Researcher: The target is a polyhydroxyalkanoic acid system protein from Pseudobdellovibrionaceae: MPKVTIDHKSTLSPQDAFAKIKTFFESDQDIRRLDPNLTCSFVEAQLRGKATGKQFKADISVSGVGAGSLVNVVVDLPLLLTPLKGKIQETIQKKLSKYVT

The starting design is a 93-residue minibinder: DFFTKEFKEQREFMMEFFSDDNVKFDYSEIAKKYKISEKNLKKVFYLYFDYILYVMNTGKYDISLLYFLVNIEGLSKKTAKKLAKLIIKIFFQ

What is the site like?

Modeller: The target offers hydrophobic side chains at Leu34, Leu80, Leu81, Pro83, Leu84 and Ile88, along with polar and charged ones such as Asp30, Arg33, Lys54, Gln55, Lys87 and Thr91. The starting binder has no reliable placement on it. Every structure here is predicted, and every effect is judged by a computed interface score, with nothing measured in a lab.

Researcher: What does Phe17→Gln do, in the binder's first helix?

Modeller: It leaves the score about level with the starting design, which stays the reference, meaning the best design so far. An aromatic ring gives way to a polar amide, but neither version docks convincingly, so there are no contacts to compare.

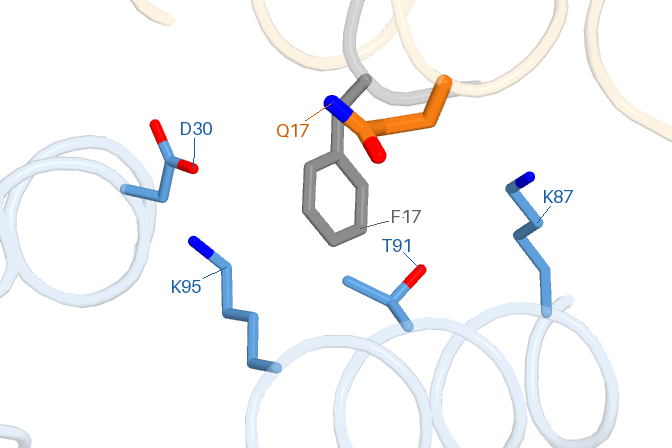
Phe17→Gln, with the old side chain in gray, the new one in orange, and target Asp30, Lys87, Thr91 and Lys95 in blue. Throughout, dashed lines are the polar contacts of just the one model drawn; the description keeps to bonds found in a majority of the models.

Researcher: And Phe17→Tyr/Gly59→Arg, which includes a loop replacement?

Modeller: This mutant roughly ties with the reference and is not kept. Where there was no dependable placement, Tyr17 now rests against target Asp30 and Thr91, and Arg59 grazes target Lys54. Those contacts bring no evident advantage.

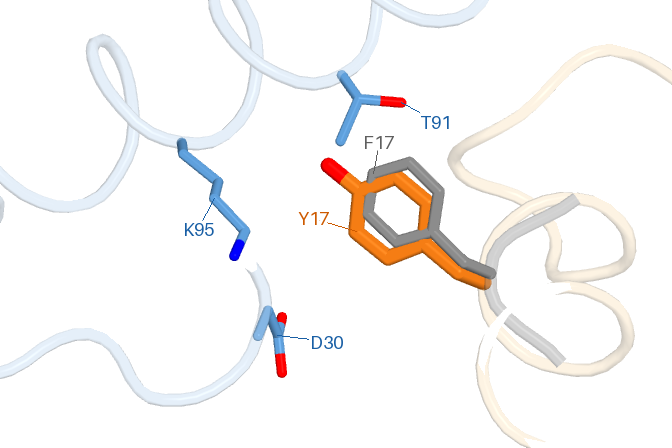
Phe17→Tyr beside target Asp30, Thr91 and Lys95.

Researcher: How about Glu16→Lys/Asn57→Phe, in helices 1 and 3?

Modeller: The score is essentially unchanged, so the reference stands. One replacement reverses a charge and the other swaps an amide for a ring, yet the binder's position remains uncertain.

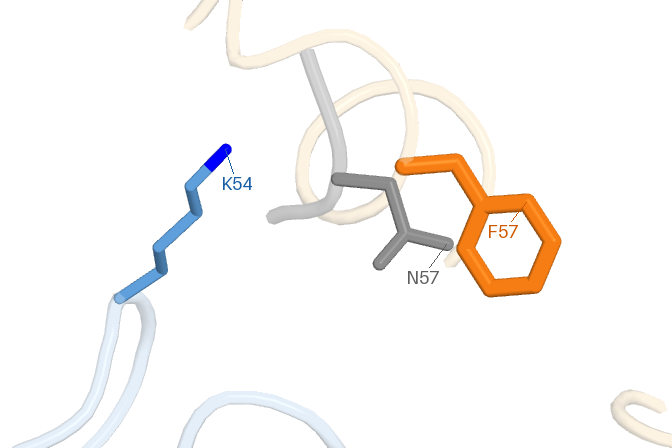
Asn57→Phe with target Lys54.

Researcher: What comes of Tyr48→Phe/Met56→Trp, both in helix 3?

Modeller: It is on a par with the reference and is set aside. Removing a hydroxyl at 48 while adding bulk at 56 leaves the docking unresolved.

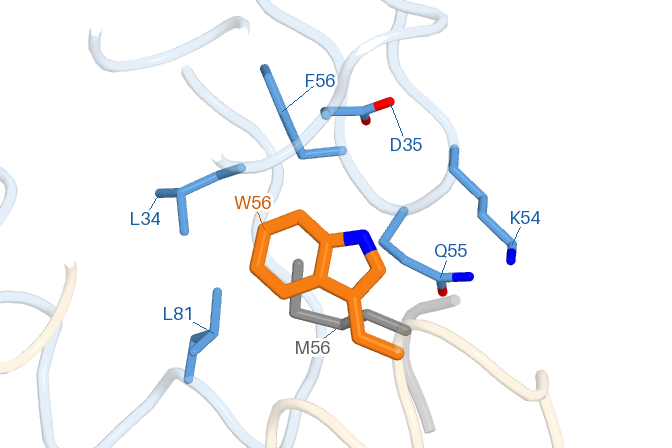
Met56→Trp among target Leu34, Lys54, Gln55, Phe56 and Leu81.

Researcher: And Phe91→Gln, in helix 5?

Modeller: That is inferior by the score. Losing a hydrophobic ring may matter, but with neither design reliably placed, contacts cannot explain the drop.

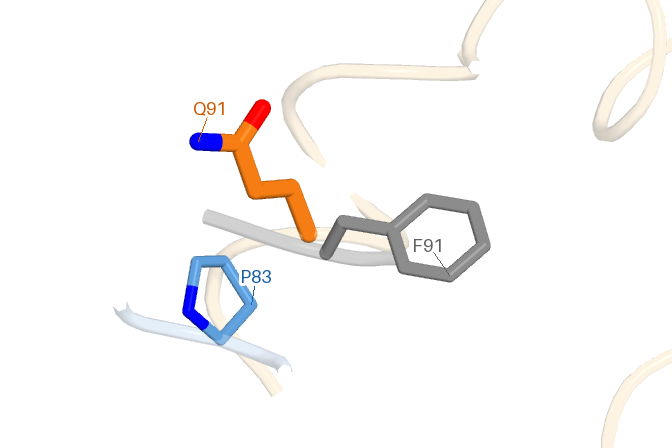
Phe91→Gln next to target Pro83.

Researcher: What about Tyr48→His?

Modeller: By the score, it is inferior to the reference. Histidine is smaller and more polar, so it may offer less surface for packing, though there is no trustworthy complex to check that against.

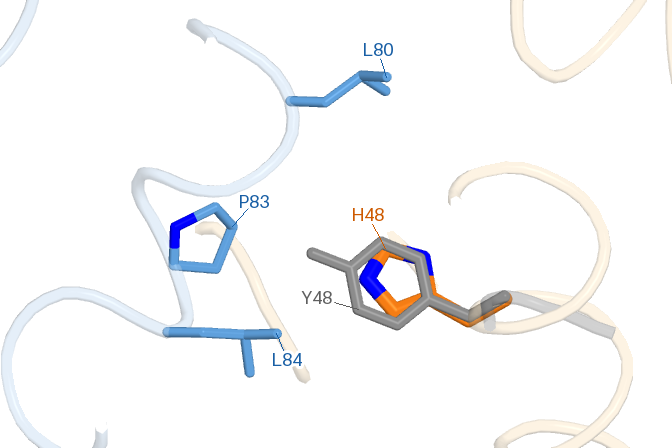
Tyr48→His with target Leu80, Pro83 and Leu84.

Researcher: How does Phe17→Leu/Phe25→Lys fare?

Modeller: It comes out about even, and the starting design remains the reference. Helix 1 and the following loop each lose an aromatic ring, and the binder still finds no definite position.

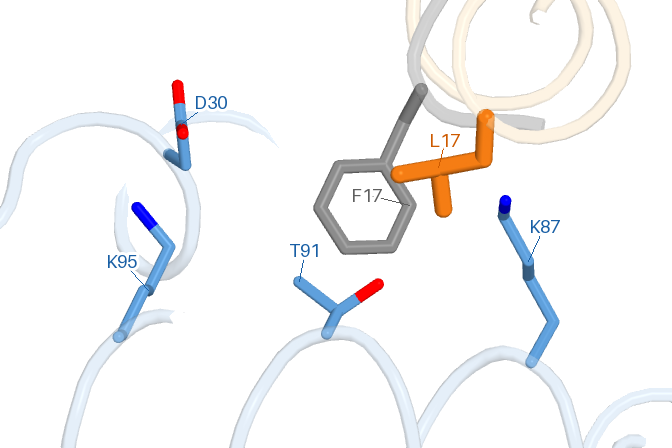
Phe17→Leu near target Asp30, Lys87, Thr91 and Lys95.

Researcher: And Phe13→Ala, in helix 1?

Modeller: This mutant is superior by the score and becomes the reference. The binder now has a defined placement, with Ala13 tucked against target Arg33 and Leu34. A likely reading is that the ring was too bulky there, whereas a methyl group lets the helix approach. Alanine also suits a helical backbone.

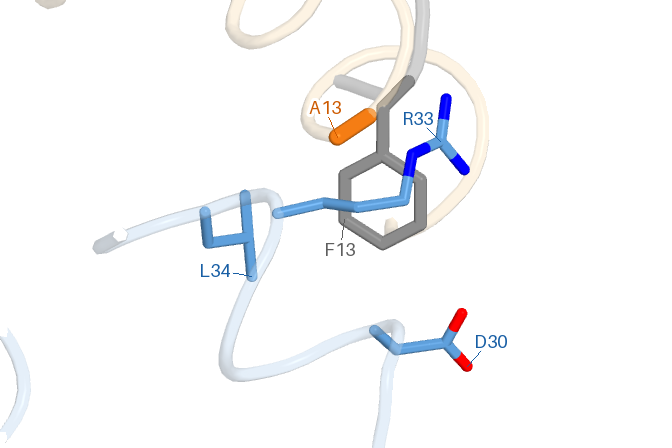
Phe13→Ala beside target Asp30, Arg33 and Leu34.

Researcher: With Ala13 carried forward, what does Phe91→Trp do?

Modeller: The result is inferior by the score. Phe91 lies against target Pro83, a common pairing of aromatic and proline rings. With tryptophan the placement becomes unreliable, perhaps because the larger indole does not fit.

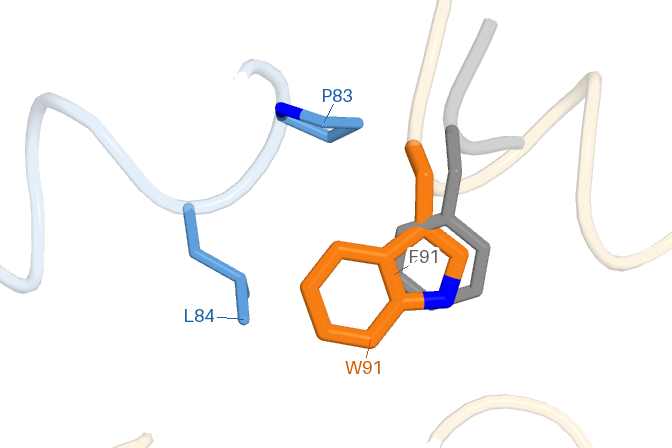
Phe91→Trp with target Pro83 and Leu84.

Researcher: What about Glu16→Gly/Phe49→Gln, in helices 1 and 3?

Modeller: It is far inferior by the score. In the reference, Glu16 forms a salt bridge with target Arg33 and Phe49 brushes target Leu84, while the mutant has no settled docking. Glycine removes the charge and may loosen the helix, and glutamine makes a hydrophobic position polar. Either or both could be responsible.

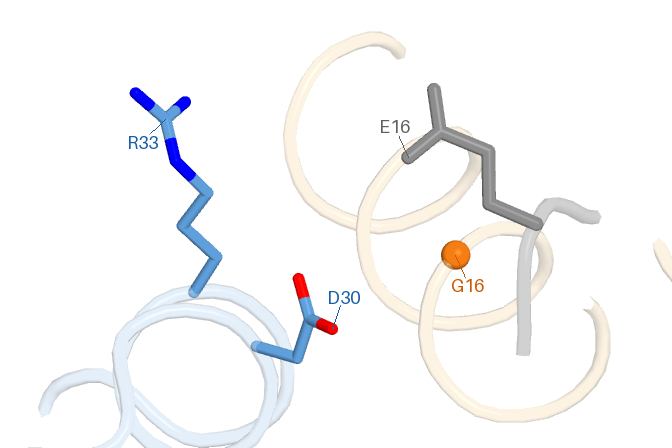
Glu16→Gly near target Asp30 and Arg33.

Researcher: And Tyr48→Val?

Modeller: The score rates it inferior. Tyr48 hydrogen-bonds to the backbone of target Leu80 and leans on target Leu84, and with valine the binder's position is in doubt. Both valine and the earlier histidine lack tyrosine's reach, which suggests that a long aromatic side chain matters here.

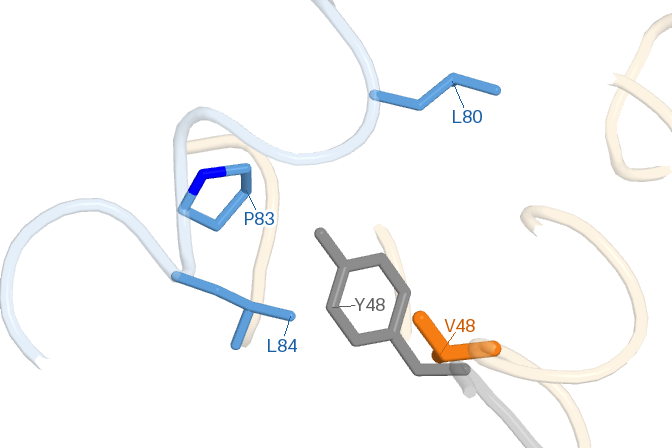
Tyr48→Val alongside target Leu80, Pro83 and Leu84.

Researcher: What happens with Phe91→Tyr?

Modeller: That mutant is far inferior by the score. Only a hydroxyl is added to the ring that meets target Pro83, yet the defined placement is lost. Burying a polar group may be costly here, which would also fit glutamine and tryptophan, since both carry hydrogen-bonding groups.

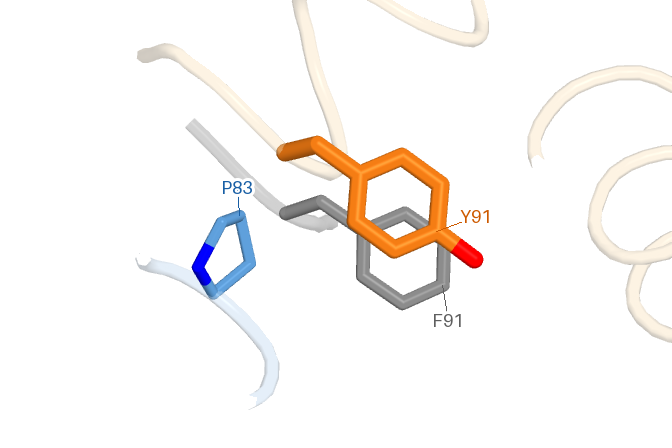
Phe91→Tyr beside target Pro83.

Researcher: And Met56→Gly?

Modeller: By the score it is far superior, and it becomes the reference. Met56 lay against target Gln55 and made a backbone hydrogen bond to it, whereas Gly56 only skims target Lys54 and Gln55. Elsewhere, binder Gln10 gains contact with target Pro36, and binder Ile52 with target Pro78 and Leu80. Binder Lys24 loses its backbone hydrogen bond to target Lys87, and binder Val55 leaves target Leu80.

Glycine usually destabilizes a helix, so I infer that removing the side chain lets the binder settle in a way that outweighs the cost. That fits the lack of gain in the earlier mutant containing Trp56.

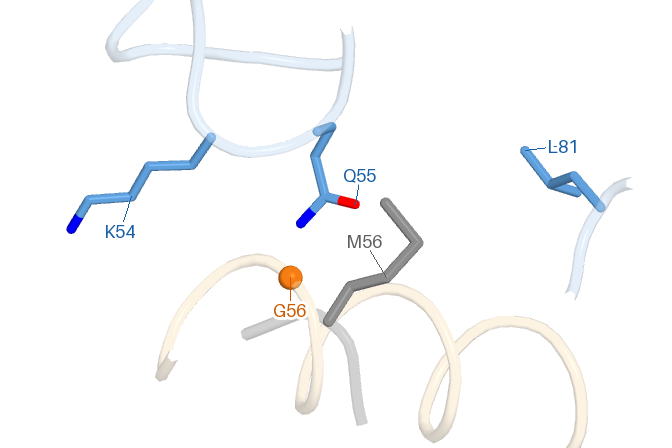
Met56→Gly with target Lys54, Gln55 and Leu81.

Researcher: The reference now has Ala13 and Gly56. What does Ala84→Val do, in the binder's helix 5?

Modeller: It is inferior by the score. Neither residue touches the target consistently, but binder Tyr48 loses its packing against target Leu84, and binder Ile52 against target Pro78. The effect looks indirect, with the branched valine possibly disturbing the binder's own helices.

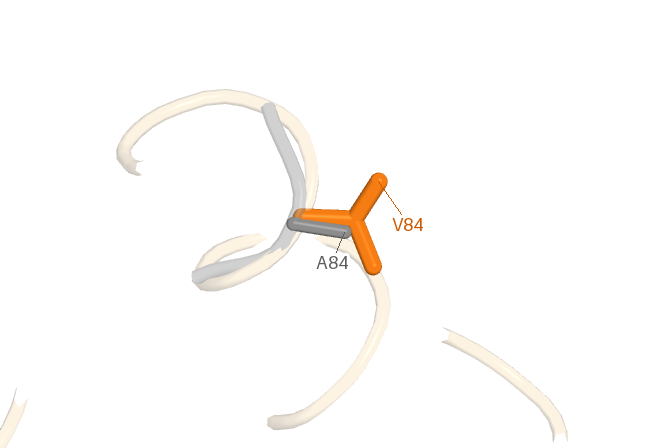
Ala84→Val, with no target residue close enough to be drawn.

Researcher: How about Gln10→Phe, in helix 1?

Modeller: This one scores as far inferior. Gln10 hydrogen-bonds to the backbone of target Leu34 and touches both that residue and target Pro36. Phenylalanine keeps only the packing with Leu34, since its ring cannot make that bond.

Binder Asp21, Asn22 and Lys24 pick up contacts with target Lys94, Thr91 and Lys87, respectively, while binder Val23, Phe49 and Ile52 lose contacts with target Lys87, Leu84 and Pro78. The amide may therefore help keep the whole interface aligned.

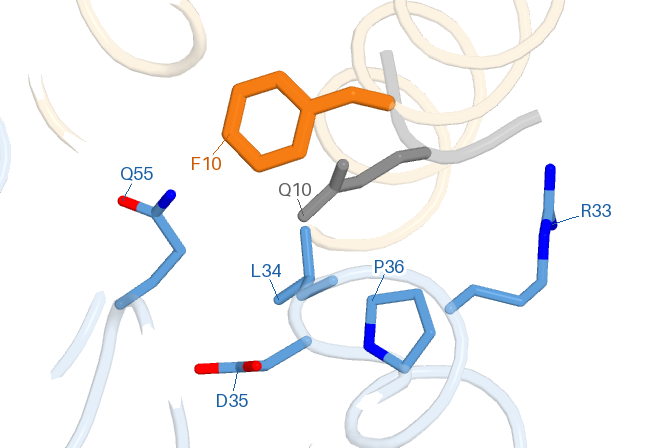
Gln10→Phe among target Arg33, Leu34, Asp35, Pro36 and Gln55.

Researcher: And Val70→Ile, in helix 4?

Modeller: The score is much the same, and the reference keeps valine. Neither side chain has a lasting contact with the target, so this conservative replacement probably goes unnoticed at the interface.

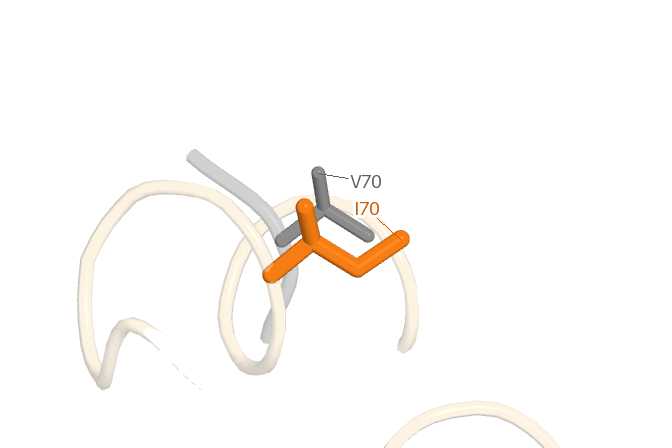
Val70→Ile, with no target residue near enough to show.

Researcher: What does Ile52→Val/Asp62→Gly do, in helix 3 and the loop after it?

Modeller: The mutant is superior by the score, and both replacements enter the reference. Ile52 touched target Pro78, Leu80 and Leu81, and the shorter valine keeps just the leucines. Binder Tyr48 now reaches target Leu81, and binder Val55 returns to target Leu80, so the trimming may let helix 3 sit more snugly. Position 62 makes no steady target contact either way, but its charge or flexibility could matter, so neither replacement can take sole credit.

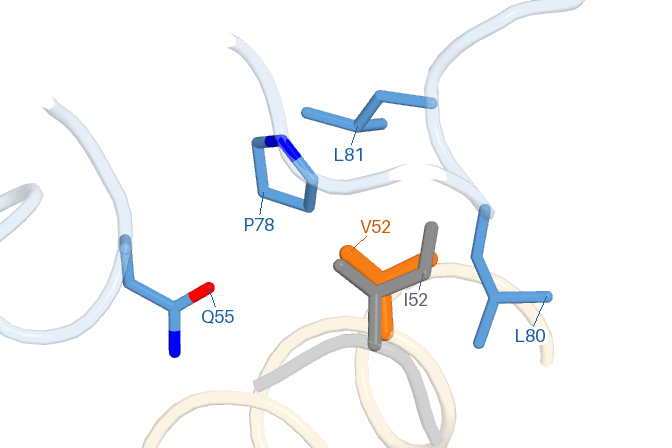
Ile52→Val with target Gln55, Pro78, Leu80 and Leu81.

Researcher: And Asn57→Glu?

Modeller: It is inferior by the score, so asparagine stays. Asn57 hydrogen-bonds to target Gln55, while glutamate forms a salt bridge with target Lys54 instead. A close approach of like charges, binder Glu16 and target Asp30, also disappears. The new bridge and that relief both sound favorable, so the contacts do not readily explain the result, unless the bond to Gln55 is worth more.

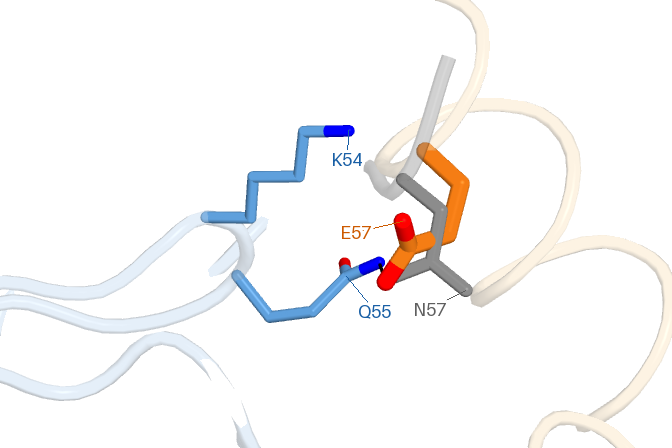
Asn57→Glu beside target Lys54 and Gln55.

Researcher: Which design is best overall?

Modeller: The one carrying Phe13→Ala/Ile52→Val/Met56→Gly/Asp62→Gly: DFFTKEFKEQREAMMEFFSDDNVKFDYSEIAKKYKISEKNLKKVFYLYFDYVLYVGNTGKYGISLLYFLVNIEGLSKKTAKKLAKLIIKIFFQ

It is far superior to the start by the score, and its interface is predicted with confidence.

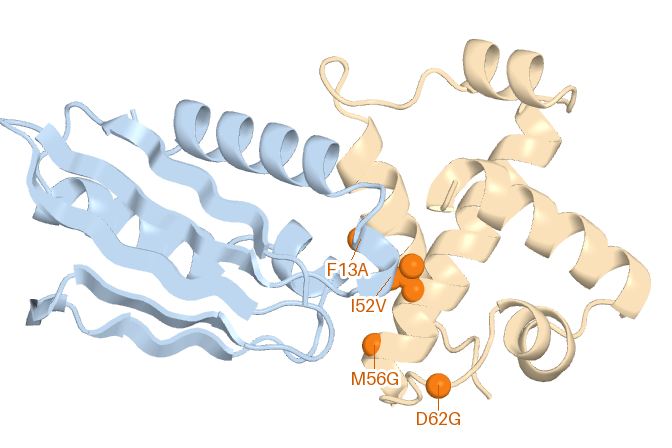
The whole final complex, with the target in pale blue, the binder in pale orange and the side chains that differ from the start as orange spheres.

Researcher: So what does this target want from a binder?

Modeller: The predictions favor broad hydrophobic coverage. Binder Tyr48, Phe49, Tyr51, Val52 and Val55 cover the target patch of Leu80, Leu81 and Leu84, while binder Phe91 and Phe92 meet target Pro83. Binder Met14, Phe17, Phe18 and Phe25 extend the coverage across target Leu34, Lys87, Ile88 and Thr91. Position 48 appears to need a long aromatic side chain, and 91 a plain phenyl ring.

They also favor particular polar contacts: binder Gln10 to the backbone of target Leu34, and binder Asn57 to target Gln55. Binder Glu9 and Glu16 pair with target Arg33, though their separate worth is not established. Small residues are preferred at binder positions 13 and 56, with alanine and glycine apparently giving the helices room, and valine at 52 is favored in company with glycine at 62.

On the binder, the predictions argue against a ring at 10 or 13, a shorter side chain at 48, glutamate at 57, polar groups or extra bulk at 91, and valine at 84, even though that position lies away from the target.